# Substitutions in a minibinder against a CRM domain-containing protein

The target is a CRM domain-containing protein from Gammaproteobacteria.

Target sequence: MELNEAQRKRLRGRAHDLHPVVMIGQHGLKPTVLEEISSALDHHQLIKIKLNVGDRDLRDEMIEQVTQYSQSQLIQRIGNVAVLYRRNPDRPDILKEAI

Starting binder: MTWVERMAIGIDELKSYLSKDTEAYKKLEAVKERLARVDERKHPEKLLLIFIAIWVAVGMHIRKDGKFKEKLEAILERLEKVSDEVIREVERRQ

Structure prediction before any mutation:
């Protein structure tokens, strides 16, 4: 299900106070890290990750692989931080919750 | 054998178990073109992303179609060993 712009804006607002749940370095984007990210999305639906990689092109590629593997949507990217969203129907819908 | 050469062989092995019209096959073709441009002496860290791109493409395929799952996973394990060697070299340089 695609997110509209109002939903994306709401998710960005909710992400503001999140702390990164996963830290990724140049050598740390391994299968186990990808599985950790997917598990975090199952639990929280909206997560923040930090990519401790100086090369912008490498960061962009890591984000692409993460979103493809986790089937998540990139909500926001500021520097080396990315906000990811994936609905878990077994949990309350965070887009329907009061702010 | 260089890491690039070992990864290229692994990509070709993976492709041999995939139909040409699959998303995985097409992604592996693109990844192999990217791999060919990597200077592993200068930028070994790029090989880490090559491996992840391979792993994601094949893993997504296996989730959708489990045909040849064990053979595909065995090749991925060999490629992961190459990736582990690269990780050690990248760490050594830092």
């Amino acid at each position: 299900m695609e997110l509209n712009e109002a939903q994306r804006k709401r998710l960005r607002g909710r992400a503001h106070d999140l702390h990164p749940v996963v830290m990724i370095g140049q050598h740390g984007l391994k299968p186990t890290v990808l599985e950790e990210i997917s598990s975090a999305l199952d639990h929280h639906q909206l997560i923040k990750i930090k990519l401790n990689v100086g090369d912008r092109d490498l960061r962009d590629e890591m984000i692409e692989q993460v979103t493809q593997y986790s089937q998540s949507q990139l909500i926001q990217r500021i520097g080396n931080v990315a906000v990811l969203y994936r609905r878990n129907p077994d949990r309350p819908d965070i887009l329907k919750e009061a702010i | 054998m260089t890491w690039v050469e070992r990864m290229a062989i692994g990509i070709d092995e993976l492709k041999s178990y995939l139909s040409k019209d699959t998303e995985a096959y097409k992604k592996l073709e693109a990844v192999k073109e990217r791999l060919a441009r990597v200077d592993e002496r200068k930028h070994p860290e790029k090989l880490l992303l090559i491996f992840i791109a391979i792993w994601v493409a094949v893993g997504m395929h296996i989730r959708k179609d489990g045909k040849f799952k064990e053979k595909l996973e065995a090749i991925l394990e060999r490629l992961e060993k190459v990736s582990d060697e690269v990780i050690r070299e990248v760490e050594r340089r830092q």

All structures and effects on binding here come from computational prediction, not measurement.

## Mutant 1

Problem: The starting binder's Ile52 rests against target Leu29, Lys30, Leu34 and Gln65, and its Ile87 against target His27 and Lys30. Is I52R with I87E favourable?

Solution: No, predicted binding weakens, and the start remains the running best. No reliable pose emerges. Burying a charge at position 52 may be costly, but the substitutions are not tested separately.

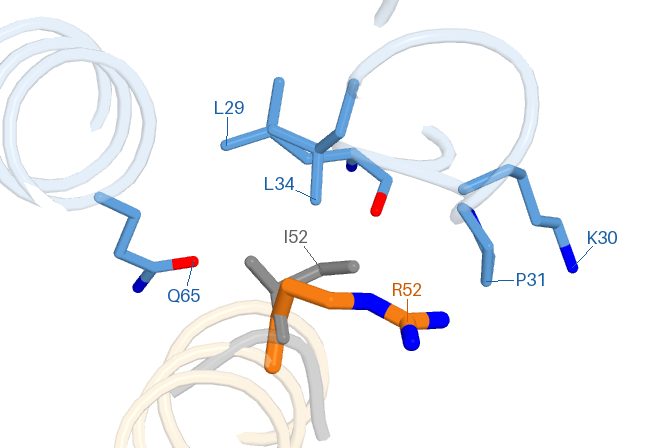
I52R, with the old side chain gray, the new one orange, and target Leu29, Lys30, Pro31, Leu34 and Gln65 blue. Dashes in these pictures mark polar contacts in a single prediction; the description keeps to bonds found in a majority of the models.

## Mutant 2

Problem: Ala53, in binder helix 3, only grazes target Gln65. Would you keep A53M or drop it?

Solution: Keep it; predicted binding improves greatly, making this the running best. Methionine packs against Gln65, its length probably filling space that alanine leaves empty. Binder Glu45 and Glu80 also gain contacts with target Leu58 and Pro31, respectively.

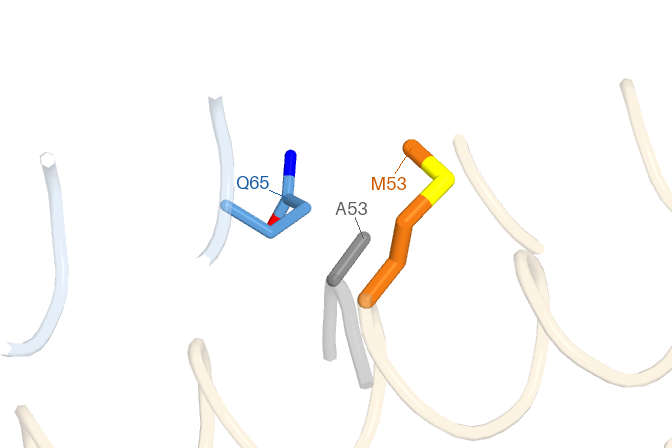
A53M beside target Gln65.

## Mutant 3

Problem: Arg63, in binder helix 3, lies against target Tyr69 and hydrogen-bonds to its backbone. Is R63L a gain, a loss or neutral?

Solution: A large predicted loss, so Arg63 stays. Leucine makes no lasting contact, and the new contacts of binder Glu45 and Glu80 vanish. The site probably needs arginine's reach and hydrogen-bond donors.

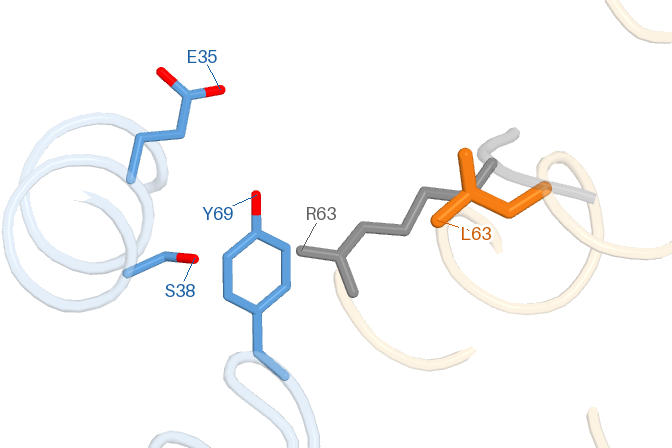
R63L with target Glu35, Ser38 and Tyr69.

## Mutant 4

Problem: Met60, in binder helix 3, touches target Gln68 and Tyr69. Is M60L beneficial, detrimental or neutral?

Solution: Beneficial in the prediction, and it joins the running best. Leucine keeps both partners, perhaps fitting them with less flexibility. Elsewhere, the binder gains packing on target His27, loses some on Leu58 and Met62, and swaps one Pro31 contact for another, leaving the cause uncertain.

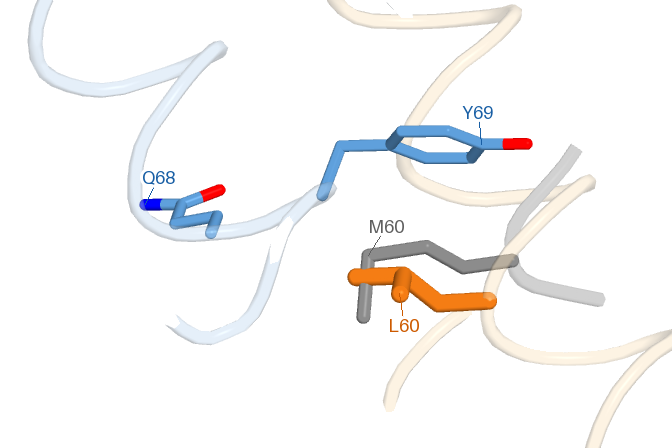
M60L beside target Gln68 and Tyr69.

## Mutant 5

Problem: Arg34, in binder helix 2, forms a salt bridge with target Glu61, while binder Arg63 hydrogen-bonds to target Tyr69. What happens to binding with R34Y and R63W?

Solution: It is predicted to deteriorate sharply, and neither is kept. Tyr34 finds no steady partner, and Trp63 touches Tyr69 without hydrogen bonds. The binder shifts, its Val56 and Gln94 losing contacts. Removing either arginine's polar link could be responsible.

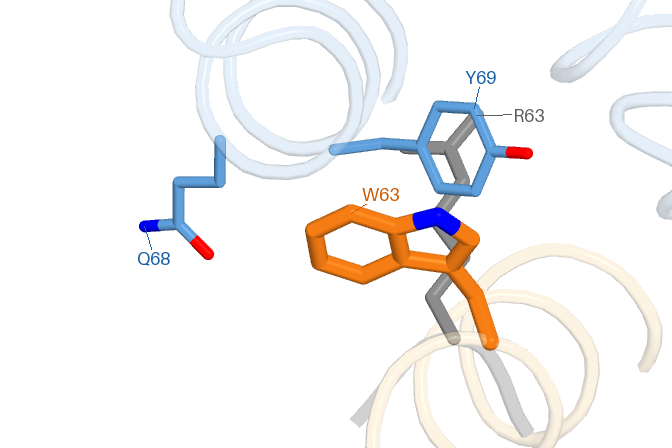
R63W with target Gln68 and Tyr69, the old binder overlaid on the new pose.

## Mutant 6

Problem: Glu91, in binder helix 4, touches and hydrogen-bonds to target His27. Could you say whether E91S is favourable?

Solution: It is predicted to be neutral, and the running best stands. Serine just brushes target Gln26, and binder Leu48 and Leu60 lose contact with target His27 and Gln68, respectively. The hydrogen bond appears dispensable.

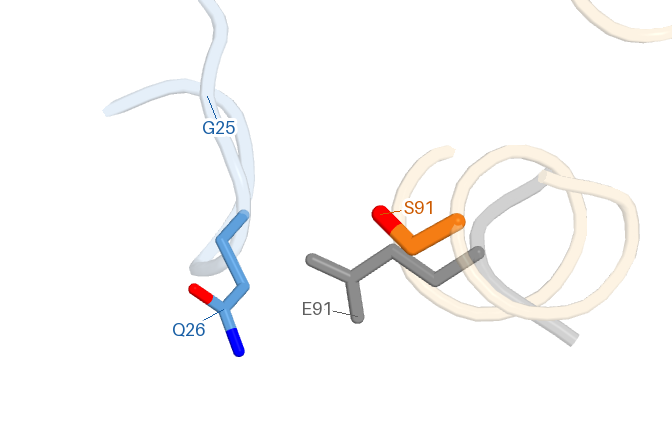
E91S with target Gly25 and Gln26, the old binder overlaid on the new pose.

## Mutant 7

Problem: Leu49, in binder helix 3, packs against target Leu58 and Glu61, while binder Ile87 now hardly reaches target His27 and Lys30. Would you keep L49F with I87E?

Solution: Keep the pair; modelled binding improves, giving a new running best. The larger Phe49 adds target Met62 and Gln65 to leucine's partners, and Glu87 forms a salt bridge with Lys30. Broader packing, charge pairing or both may help. This also casts suspicion on I52R in mutant 1.

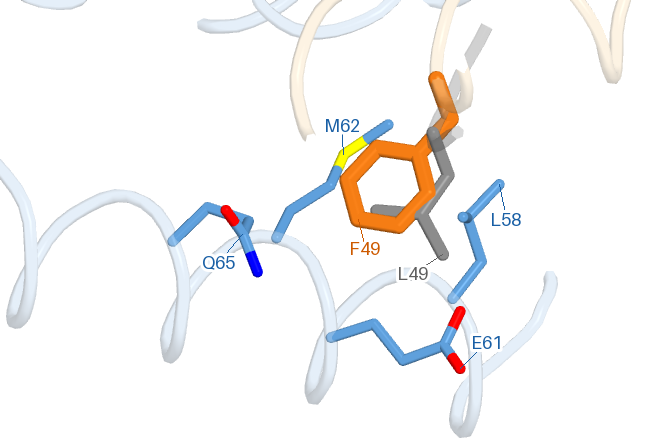
L49F among target Leu58, Glu61, Met62 and Gln65.

## Mutant 8

Problem: Ile52, in binder helix 3, now sits against target Leu29, Lys30, Pro31 and Gln65. Would you label I52M gain, loss or neutral?

Solution: A large computed loss, so Ile52 stays. Methionine keeps Leu29 and Gln65 but trades Lys30 and Pro31 for target Met62. A salt bridge from binder Asp84 to Lys30 does not compensate. Isoleucine's compact, branched shape probably suits this target loop better.

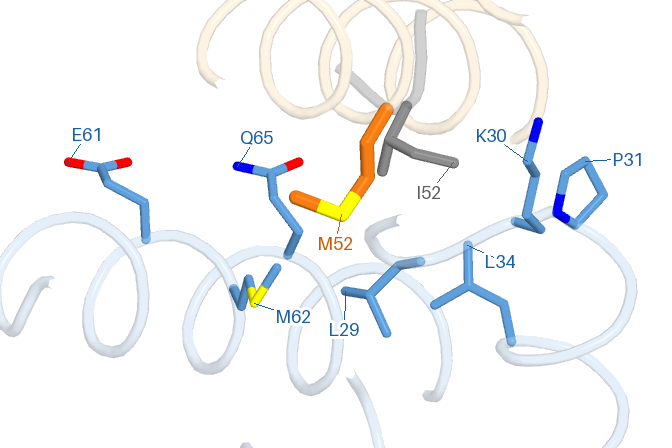
I52M with target Leu29, Lys30, Pro31, Met62 and Gln65.

## Mutant 9

Problem: Lys27, in binder helix 2, skims target Gln65. Which label fits K27A: beneficial, detrimental or neutral?

Solution: Neutral by prediction, and not carried forward. Alanine has no stable target contact, but there was apparently little to lose.

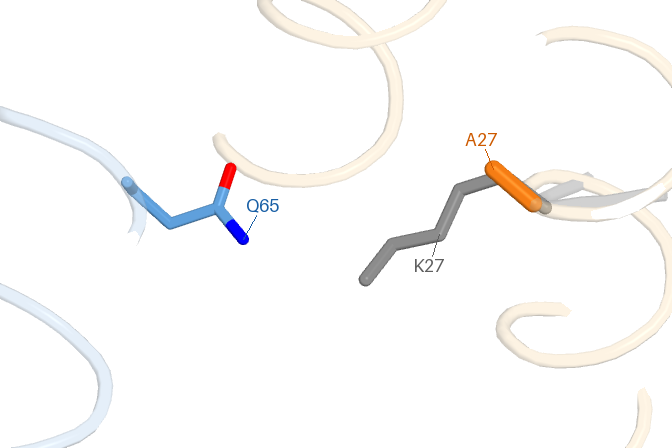
K27A near target Gln65.

## Mutant 10

Problem: Binder Phe49 covers target Leu58, Glu61, Met62 and Gln65, and binder Arg63 holds target Tyr69. How does binding respond to F49M with R63L?

Solution: It is expected to fall steeply, and both are dropped. Met49 loses Gln65, and Leu63 lets go of the target. R63L was very damaging alone and could explain the result, so the effect of F49M is unresolved.

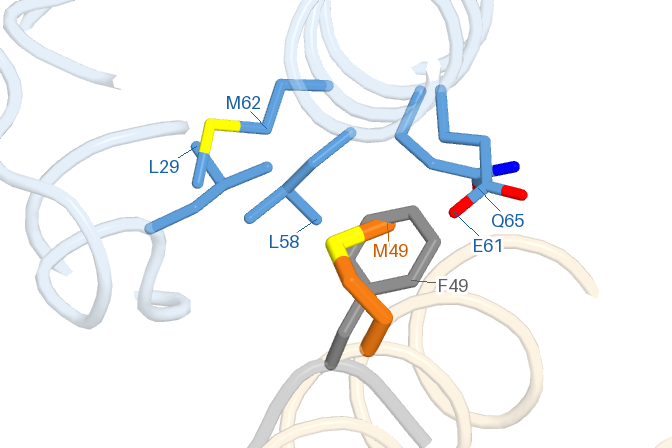
F49M with target Leu29, Leu58, Glu61, Met62 and Gln65.

## Mutant 11

Problem: In binder helix 4, Glu80 grazes target Pro31 and Glu87 pairs with target Lys30. Is E80V with E87D a favourable change?

Solution: Neither favourable nor harmful in the prediction, so the running best is unchanged. Val80 has no steady partner, while Asp87 keeps the salt bridge and also touches and hydrogen-bonds to target His27. Binder Lys27 and Ile52 gain contacts too, with no net benefit. Either acidic residue seems able to serve Lys30.

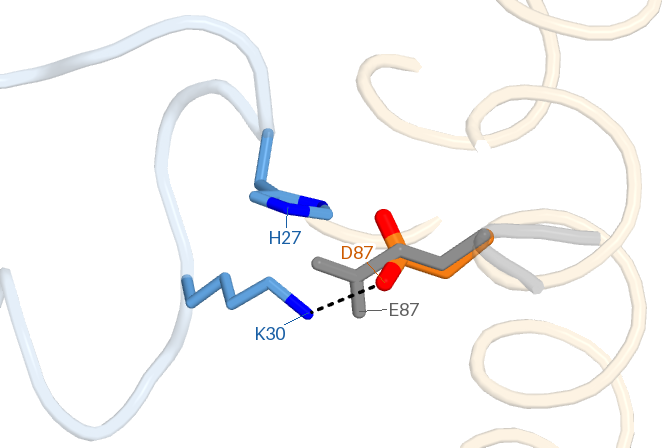
E87D beside target His27 and Lys30.

## Mutant 12

Problem: Binder Phe49 lies on the target helix bearing Leu58, Glu61, Met62 and Gln65. Should F49K be kept or dropped?

Solution: Drop it; predicted binding suffers badly. Lysine touches target Asp57 instead, and the pose moves, breaking binder Arg34's salt bridge and parting binder Phe51 from target Pro31. A charged side chain is probably a poor cover for nonpolar Leu58 and Met62, despite the acidic residues nearby.

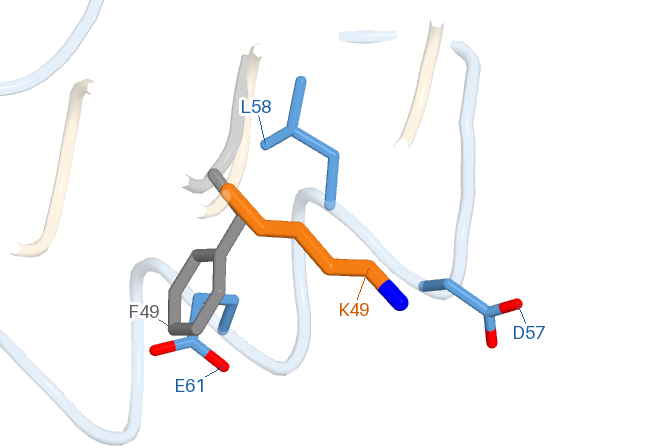
F49K with target Asp57, Leu58 and Glu61, the old binder overlaid on the new pose.

## Mutant 13

Problem: In binder helix 3, Met53 now only brushes target Gln65, while Trp55 spans target Pro31, Leu34 and Tyr69. Is M53H with W55T a gain, a loss or neutral?

Solution: A heavy predicted loss, and neither is retained. In a shifted pose, His53 hydrogen-bonds to target Glu61, which loses its salt bridge with binder Arg34, and Thr55 meets target Leu29 and Lys30. Threonine probably cannot replace tryptophan's broad surface, though M53H may share the blame.

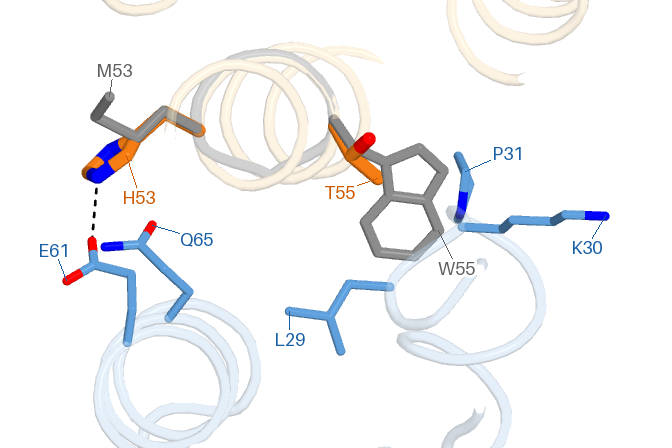
W55T and M53H with target Leu29, Lys30, Pro31, Glu61 and Gln65, the old binder overlaid on the new pose.

## Mutant 14

Problem: Binder Lys27 still makes glancing contact with target Gln65. Would you call K27S beneficial, detrimental or neutral?

Solution: Neutral as modelled, so Lys27 remains. Serine, like alanine, makes no lasting contact, suggesting that this position contributes little.

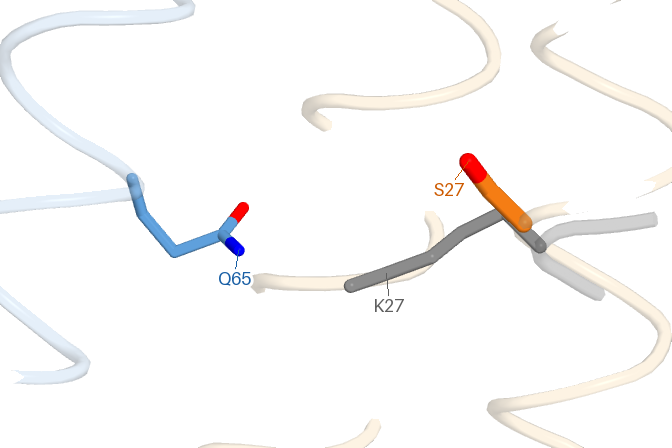
K27S near target Gln65.

## Mutant 15

Problem: Binder Arg63 packs against target Tyr69 and bonds to its backbone. What happens when the binder carries R63I?

Solution: Predicted binding deteriorates greatly, and arginine stays. Isoleucine has no steady hold on the target. Like leucine and tryptophan, it fails to make the backbone hydrogen bond, the likely common cause.

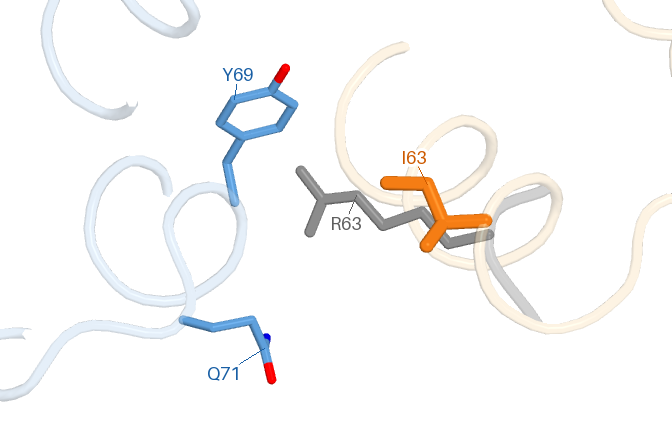
R63I with target Tyr69 and Gln71.

## Mutant 16

Problem: Gln94, at the binder's C-terminus, hydrogen-bonds to target Gln26. Is Q94D favourable?

Solution: It is predicted to make no real difference and is not adopted. Aspartate loses the bond, which probably adds little at a chain end where water can compete.

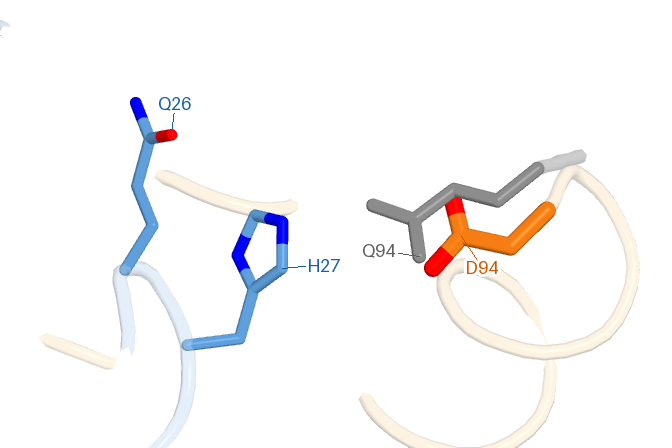
Q94D near target Gln26 and His27.

## What this target wants

The overall best is mutant 7, carrying L49F, A53M, M60L and I87E, with far better predicted binding than the start.

Final binder: MTWVERMAIGIDELKSYLSKDTEAYKKLEAVKERLARVDERKHPEKLLFIFIMIWVAVGLHIRKDGKFKEKLEAILERLEKVSDEVEREVERRQ

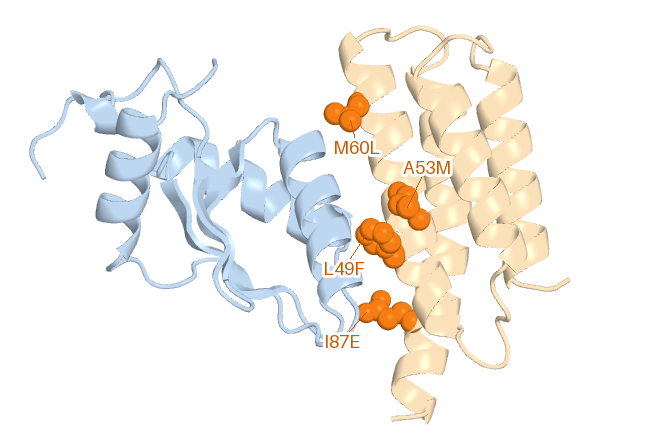
The final complex, with the target pale blue, the binder pale orange and the substituted side chains as orange spheres.

The predictions favour a hydrophobic face on binder helix 3: branched Ile52 against the target's Leu29 to Pro31 stretch, methionine over alanine at 53, and leucine over methionine at 60. Aromatic Phe49 and Trp55 appear suited to the target's Leu58/Met62 and Pro31/Leu34/Tyr69 patches, respectively, though much of that evidence comes from paired substitutions.

Among polar residues, they most clearly favour binder Arg63, bonded to the backbone of target Tyr69. Salt bridges from binder Arg34 to target Glu61, and from an acid at binder position 87 to target Lys30, may help, but neither is tested alone. Binder positions 27, 91 and 94 tolerate the substitutions tried.

The predictions argue against nonpolar replacements for Arg63, lysine at 49, methionine and probably arginine at 52, and M53H combined with W55T.